A binder for this site on the late transcription coactivator of phage T4 faces a mixed chemical problem: the surface sets leucine, isoleucine and phenylalanine side chains beside negatively charged glutamates. The starting design is a helical minibinder of 94 residues.

Target sequence: MTQFSLNDIRPVDETGLSEKELSIKKEKDEIAKLLDRQENGFIIEKMVEEFGMSYLEATTAFLEENSIPETQFAKFIPSGIIEKIQSEAIDENLLRPSVVRCEKTNTLDFLL

Starting binder sequence: HNLSPRQRRRMRMLIRMILLLIMITIRAVFPNGGGIMSDQELADLIVEQIRTIGAPFRHSPERRREARRSLRRLAGQFPPRQARILMRAVRRVQ

This is the structural model for those sequences.
Amino acid sequence: MTQFSLNDIRPVDETGLSEKELSIKKEKDEIAKLLDRQENGFIIEKMVEEFGMSYLEATTAFLEENSIPETQFAKFIPSGIIEKIQSEAIDENLLRPSVVRCEKTNTLDFLL
Amino acid sequence: HNLSPRQRRRMRMLIRMILLLIMITIRAVFPNGGGIMSDQELADLIVEQIRTIGAPFRHSPERRREARRSLRRLAGQFPPRQARILMRAVRRVQ
């Protein structure tokens, strides 16, 4: 039965998958990329650098953009970023009162 | 009591940032879930109290004072540095 050997298509050929199988694989691949915490950290660092965000703001935006609940941050965010957020929160508390006072006259709607 | 769309986006982002900071603080202090309450339950409790404090048009002054007292009691279970982080987040909502 020589035709039987022609039907022995390798199961790992992604181009031969059905539309449903391709959608599931694409979703699994996207999830697997989000679990790469070091790559996520690199993305967050670029957001801080390019947009002038704090680490807290950049990480929050990253989680929101990828529909990740904040309660699950540890699965997706590397410890190096977490340490920077904590450091930022402490340092900003020590330095903020005088800077905030300088902006008071034009930011009344911020108080909402 | 009516916020503009821009103000609503700012408030949502601020609350999410505070939630993330709270979750980071809880995990640093209670790595095994903090006893009888899950991390999610604790975070929800904290966020609910913060929302109460930040909504003077929806809650009486007495209700808001109770929420502040509840958060101070909770912060007392944290090391001093983490307690400062939590109470700073509360100030940003007031």

All structures and outcomes here are computed predictions, plausible but not verified by measurement. Each variant mutates the template, meaning the best design so far. Residues belong to the binder unless marked as the target's.

## Variant 1

Q: Met23 touches target Thr71 and Phe73, Arg88 pairs with target Glu92, and Leu3 has no steady contact. Do isoleucine in place of Leu3, tyrosine in place of Met23 and glutamine in place of Arg88 affect binding?

A: Predicted binding barely changes, so the template stays. Tyr23 adds target Glu70, while Gln88 trades the salt bridge for a hydrogen bond to the backbone of target Leu94. Gains and losses may cancel.

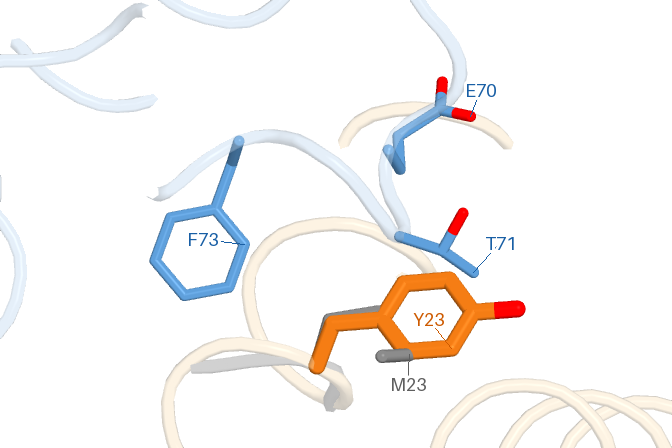
Tyrosine (orange) in place of Met23 (gray), with target Glu70, Thr71 and Phe73 (blue). Dashes in these pictures mark polar contacts in a single prediction; the text follows the consensus of the predictions, so the two can differ.

## Variant 2

Q: Met13 lies against target Glu57, Thr60 and Ala61, and Leu20's partners include target Leu56, Leu63 and Phe73. Would tyrosine in place of Met13, serine in place of Leu20 and valine in place of Met23 beat the template?

A: Probably not; it is predicted to fall far short. No reliable pose emerges. Small, polar serine may leave the hydrophobic patch uncovered, though any of the three mutations could contribute.

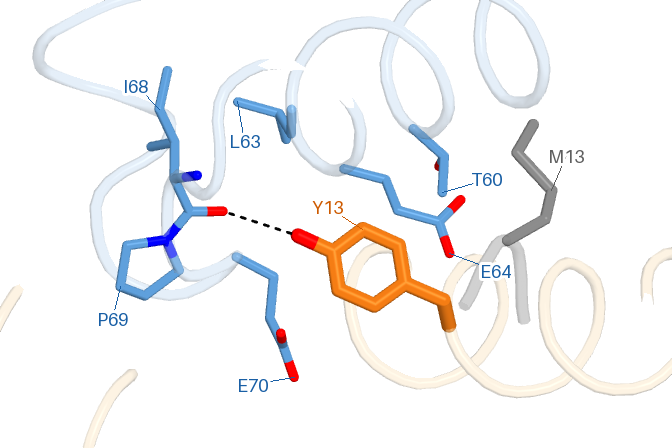
Tyrosine in place of Met13, with target Thr60, Leu63 and Glu64.

## Variant 3

Q: Met17 touches target Leu56, Glu57 and Thr60, while Ala28 and Ile85 only graze the target. Which way does affinity move with asparagine in place of Met17, serine in place of Ala28 and methionine in place of Ile85?

A: Computed affinity stays about level. Asn17 keeps methionine's partners and hydrogen-bonds to target Thr60, perhaps offsetting lost hydrophobic bulk.

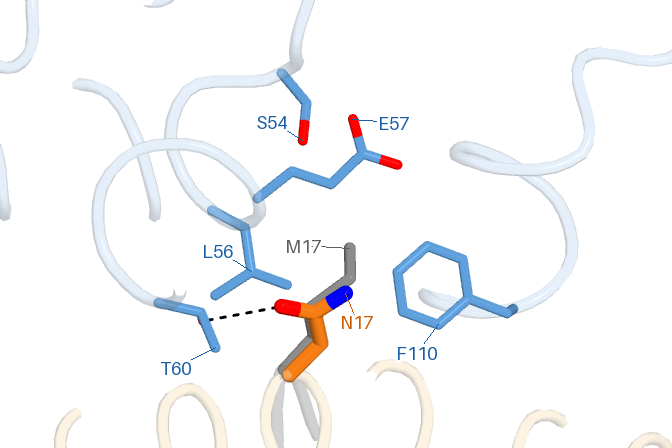
Asparagine in place of Met17, with target Leu56, Glu57 and Thr60.

## Variant 4

Q: Gln7 and Gln82 lack steady contacts, whereas Met13 reaches target Glu57. Can glutamate in place of both glutamines and arginine in place of Met13 be ordered without losing binding?

A: Yes, binding is expected to hold steady. Arg13 forms a salt bridge with target Glu57 but gives up methionine's packing, possibly an even exchange.

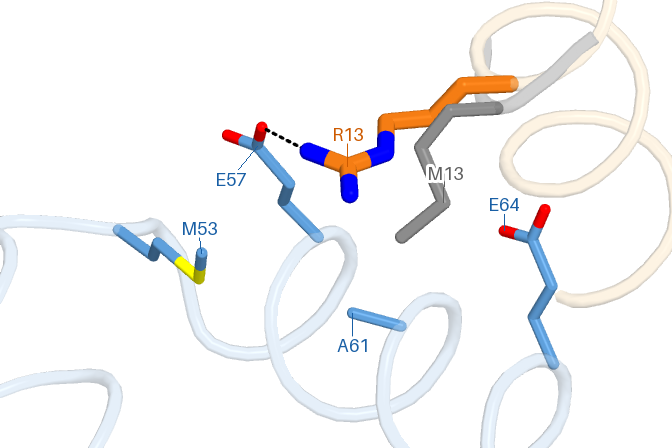
Arginine in place of Met13, with target Glu57, Ala61 and Glu64.

## Variant 5

Q: Unlike Met13, Val29 and Phe30 have no stable target partners. What follows from arginine in place of Met13, isoleucine in place of Val29 and leucine in place of Phe30?

A: Modelled binding becomes weaker. Arg13 pairs with target Glu64, but the pose shifts and Leu19 and Leu20 lose target Glu70, which may outweigh the gain.

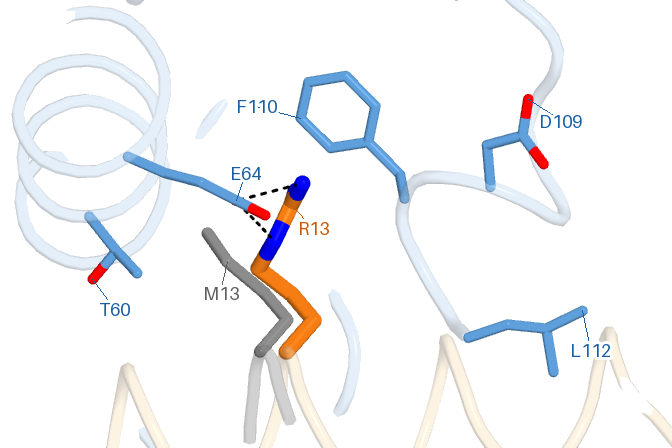
Arginine in place of Met13, with target Thr60 and Glu64.

## Variant 6

Q: Gln7 has no regular partner, and Met23 rests on target Thr71 and Phe73. Is valine in place of Gln7, with leucine in place of Met23, affinity-enhancing, affinity-reducing or neutral?

A: Neutral, by prediction. Val7 reaches target Leu108, and Leu23 keeps methionine's partners while adding target Glu70. Position 23 seems to tolerate different bulky side chains.

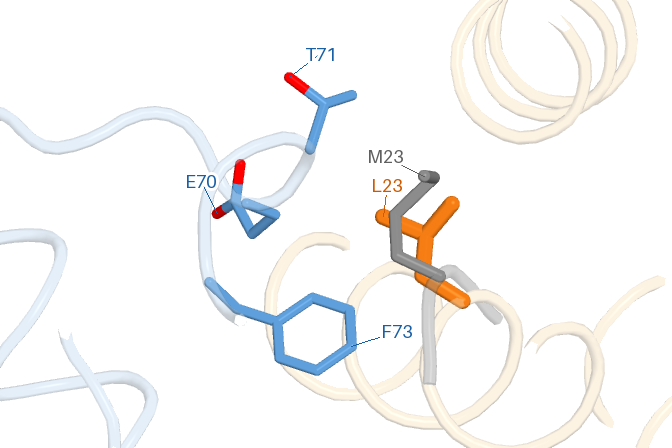
Leucine in place of Met23, with target Glu70, Thr71 and Phe73.

## Variant 7

Q: Neither Gln7 in the first helix nor Gln77 in the third steadily touches the target. Do glutamate in place of Gln7 and methionine in place of Gln77 affect binding?

A: They seem to: predicted binding improves, and this becomes the template. The pose shifts, but neither new residue finds a steady partner, so the contacts leave the gain unexplained.

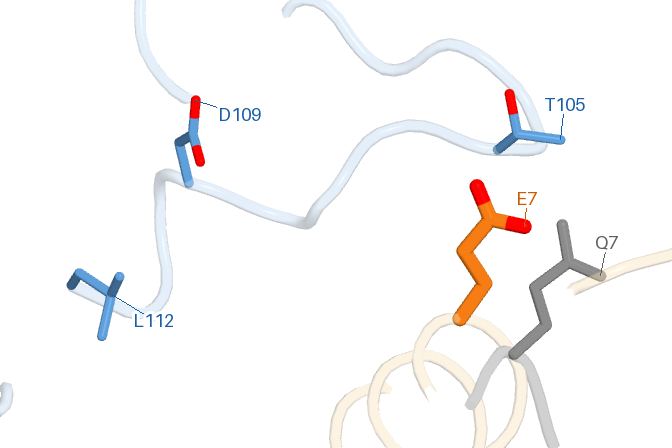
Glutamate in place of Gln7, with target Thr105, Asp109 and Leu112.

## Variant 8

Q: Met13 still covers target Glu57, Thr60 and Ala61, and Leu21 touches target Leu56. Would alanine in place of Met13 and arginine in place of Leu21 beat the template?

A: Probably not; computed binding is far weaker. Ala13 loses those contacts. Arg21 pairs with target Glu92 but brings charge beside nonpolar target Leu56 and Ala89. Either change could be costly.

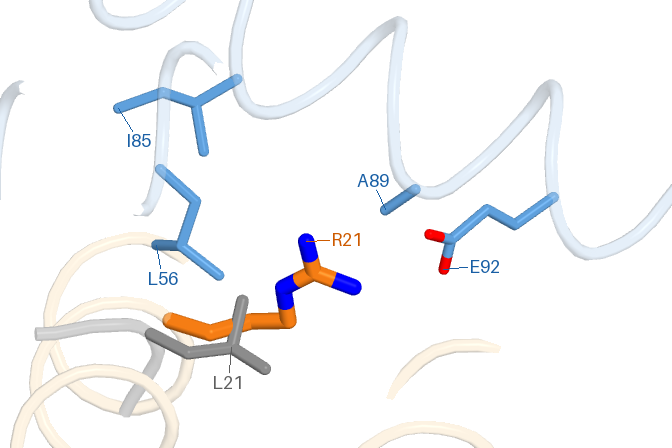
Arginine in place of Leu21, with target Leu56, Ala89 and Glu92.

## Variant 9

Q: Glu7 has no lasting target contact. Where does affinity move with serine in place of Glu7?

A: Essentially nowhere in the prediction, and Glu7 stays. Ser7 also lacks a partner, and the tie suggests that the earlier gain does not require a negative charge here.

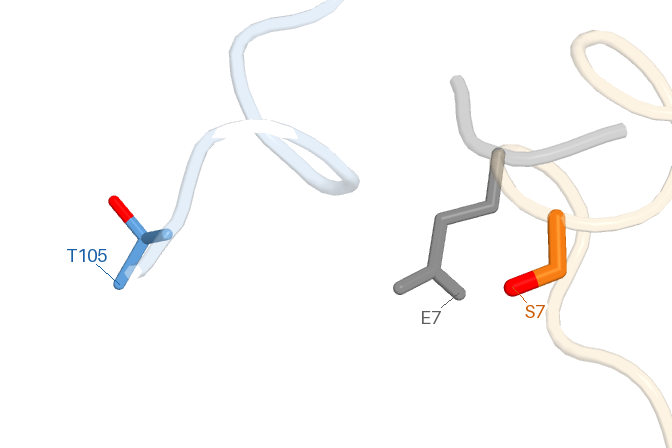
Serine in place of Glu7, with target Thr105.

## Variant 10

Q: Met13 sits by target Thr60, and Arg27 lies against target Phe73. Can arginine in place of Met13 and leucine in place of Arg27 be ordered without losing binding?

A: No, binding is expected to drop. Arg13 bridges to target Glu57 and Glu64, and Leu27 retains target Phe73. Packing lost by Arg16 and Leu20 may matter, but the cause is unclear.

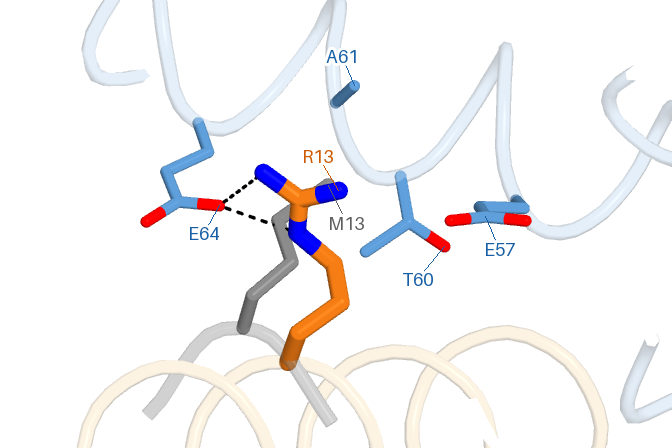
Arginine in place of Met13, with target Glu57, Thr60, Ala61 and Glu64.

## Variant 11

Q: Arg16 touches target Glu64 and Glu70, forming a salt bridge with the former. What consequence does lysine in place of Arg16 have?

A: Predicted binding becomes slightly stronger, and Lys16 joins the template. The salt bridge moves to target Glu70, which may suit the shorter side chain in this pose.

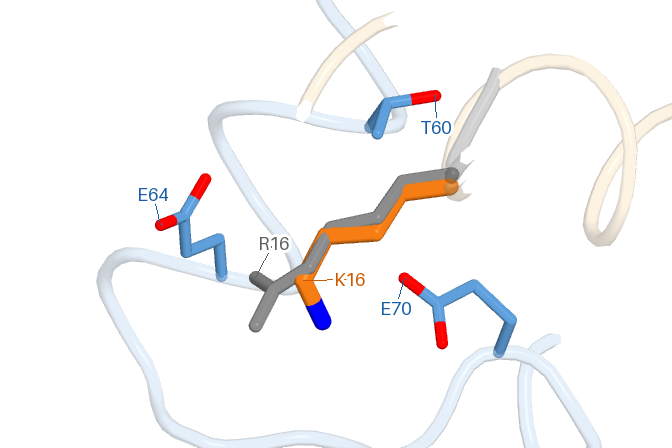
Lysine in place of Arg16, with target Thr60, Glu64 and Glu70.

## Variant 12

Q: Leu19 leans on target Glu70. Is valine in place of Leu19 affinity-enhancing, affinity-reducing or neutral?

A: Affinity-reducing, as modelled. Val19 still touches target Glu70, but the pose shifts and Met13 and Leu21 lose packing. Valine's shorter reach and lower helix propensity are plausible causes.

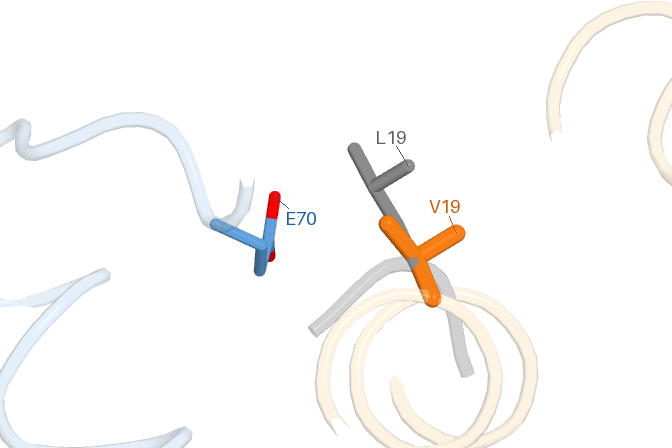
Valine in place of Leu19, with target Glu70.

## Variant 13

Q: Met13 contacts target Glu57, Thr60 and Ala61, while Lys16 pairs with target Glu70. Do alanine in place of Met13 and arginine in place of Lys16 affect binding?

A: Apparently: computed binding weakens. Arg16 preserves the salt bridge, whereas Ala13 only brushes target Thr60. Lost bulk probably contributes, alongside the reversal of lysine's slight gain.

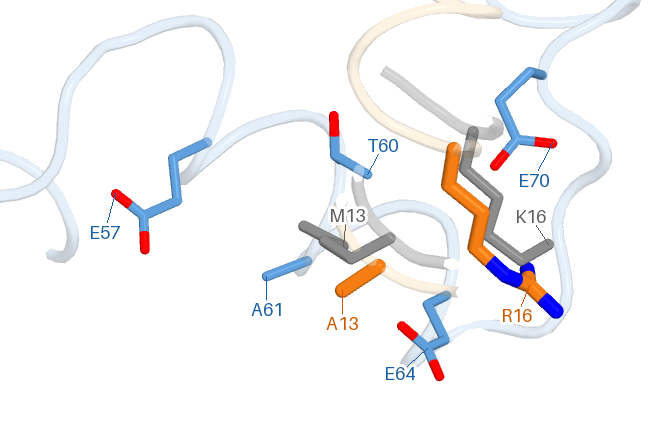
Alanine in place of Met13 and arginine in place of Lys16, with target Thr60, Glu64 and Glu70.

## Variant 14

Q: Met13 has the same partners, while Pro31 in a loop and Ala67 in the third helix have no steady ones. Would arginine in place of both Met13 and Pro31, with leucine in place of Ala67, beat the template?

A: Most likely, yes, by a large predicted margin, and all three are carried forward. Arg13 pairs with target Glu64 while touching target Thr60 and Ala61, Arg31 pairs with target Glu103, and Leu67 finds no partner. The shifted pose brings Thr25, Val29 and Ile36 onto target Leu95, Val99 and Ser98, respectively. This new packing may explain the gain, though no single mutation can be credited.

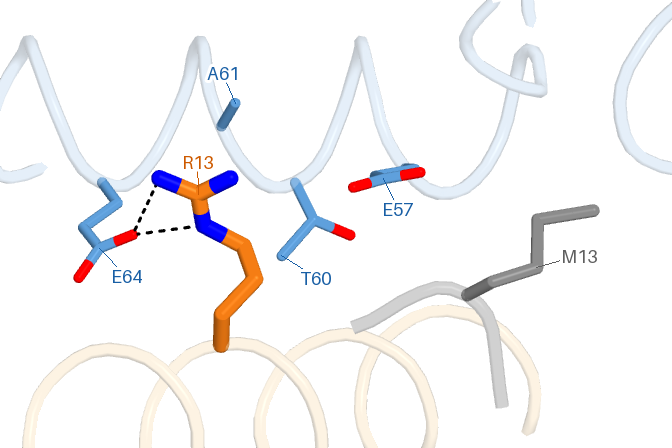
Arginine in place of Met13, with target Glu57, Thr60, Ala61 and Glu64.

## Variant 15

Q: Lys16 now touches target Glu70 without a salt bridge, and loop residue Phe78 has no steady contact. Which way does affinity move with arginine in place of Lys16 and leucine in place of Phe78?

A: Slightly upward in the prediction, and both are kept. Arg16 pairs with target Glu70, touches target Glu64 and hydrogen-bonds to the backbone of target Ile68. Arginine's reach may suit the altered pose, although Leu78, still without a partner, could act indirectly.

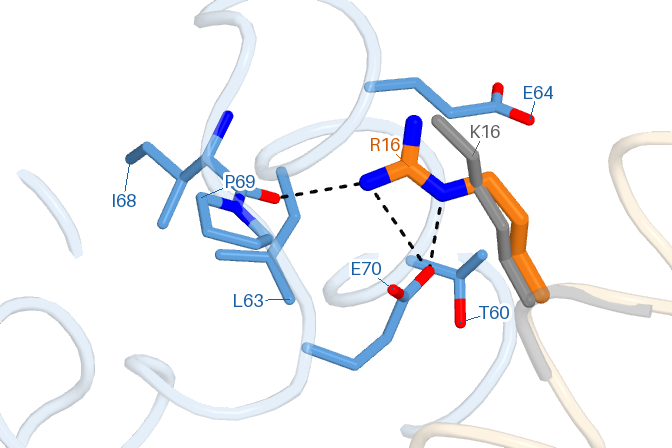
Arginine in place of Lys16, with target Glu64, Ile68 and Glu70.

## What the target favors

Variant 15 is the best design, predicted to bind far better than the start. It carries Glu7, Arg13, Arg31, Leu67, Met77 and Leu78.

Final binder sequence: HNLSPRERRRMRRLIRMILLLIMITIRAVFRNGGGIMSDQELADLIVEQIRTIGAPFRHSPERRRELRRSLRRLAGMLPPRQARILMRAVRRVQ

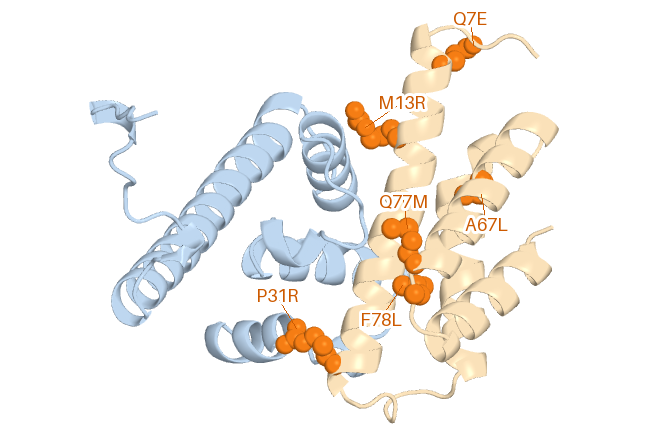
The final complex, with the target pale blue, the binder pale orange and side chains that differ from the start as orange spheres.

The predictions favor a first helix with a hydrophobic face. Leu20, Leu21 and Ile24 cover the patch around target Leu56, Phe73 and Ile82, and leucine outperforms valine at position 19. Positions 17 and 23 appear more tolerant. Further packing, from Thr25, Val29, Ile36 and the second helix, covers the target from Leu94 to Val99.

Beside the hydrophobic patch, the predictions favor long, positive side chains facing target Glu57, Glu64 and Glu70. Position 16 takes lysine or arginine, seemingly according to pose. Position 13 takes methionine or arginine, but Arg13 appears in better, equal and worse variants, so a salt bridge alone guarantees nothing.

Alanine at 13, serine at 20, arginine at 21 and leucine at 27 are best avoided. Each appears only in variants predicted to bind more weakly, although none is tested alone.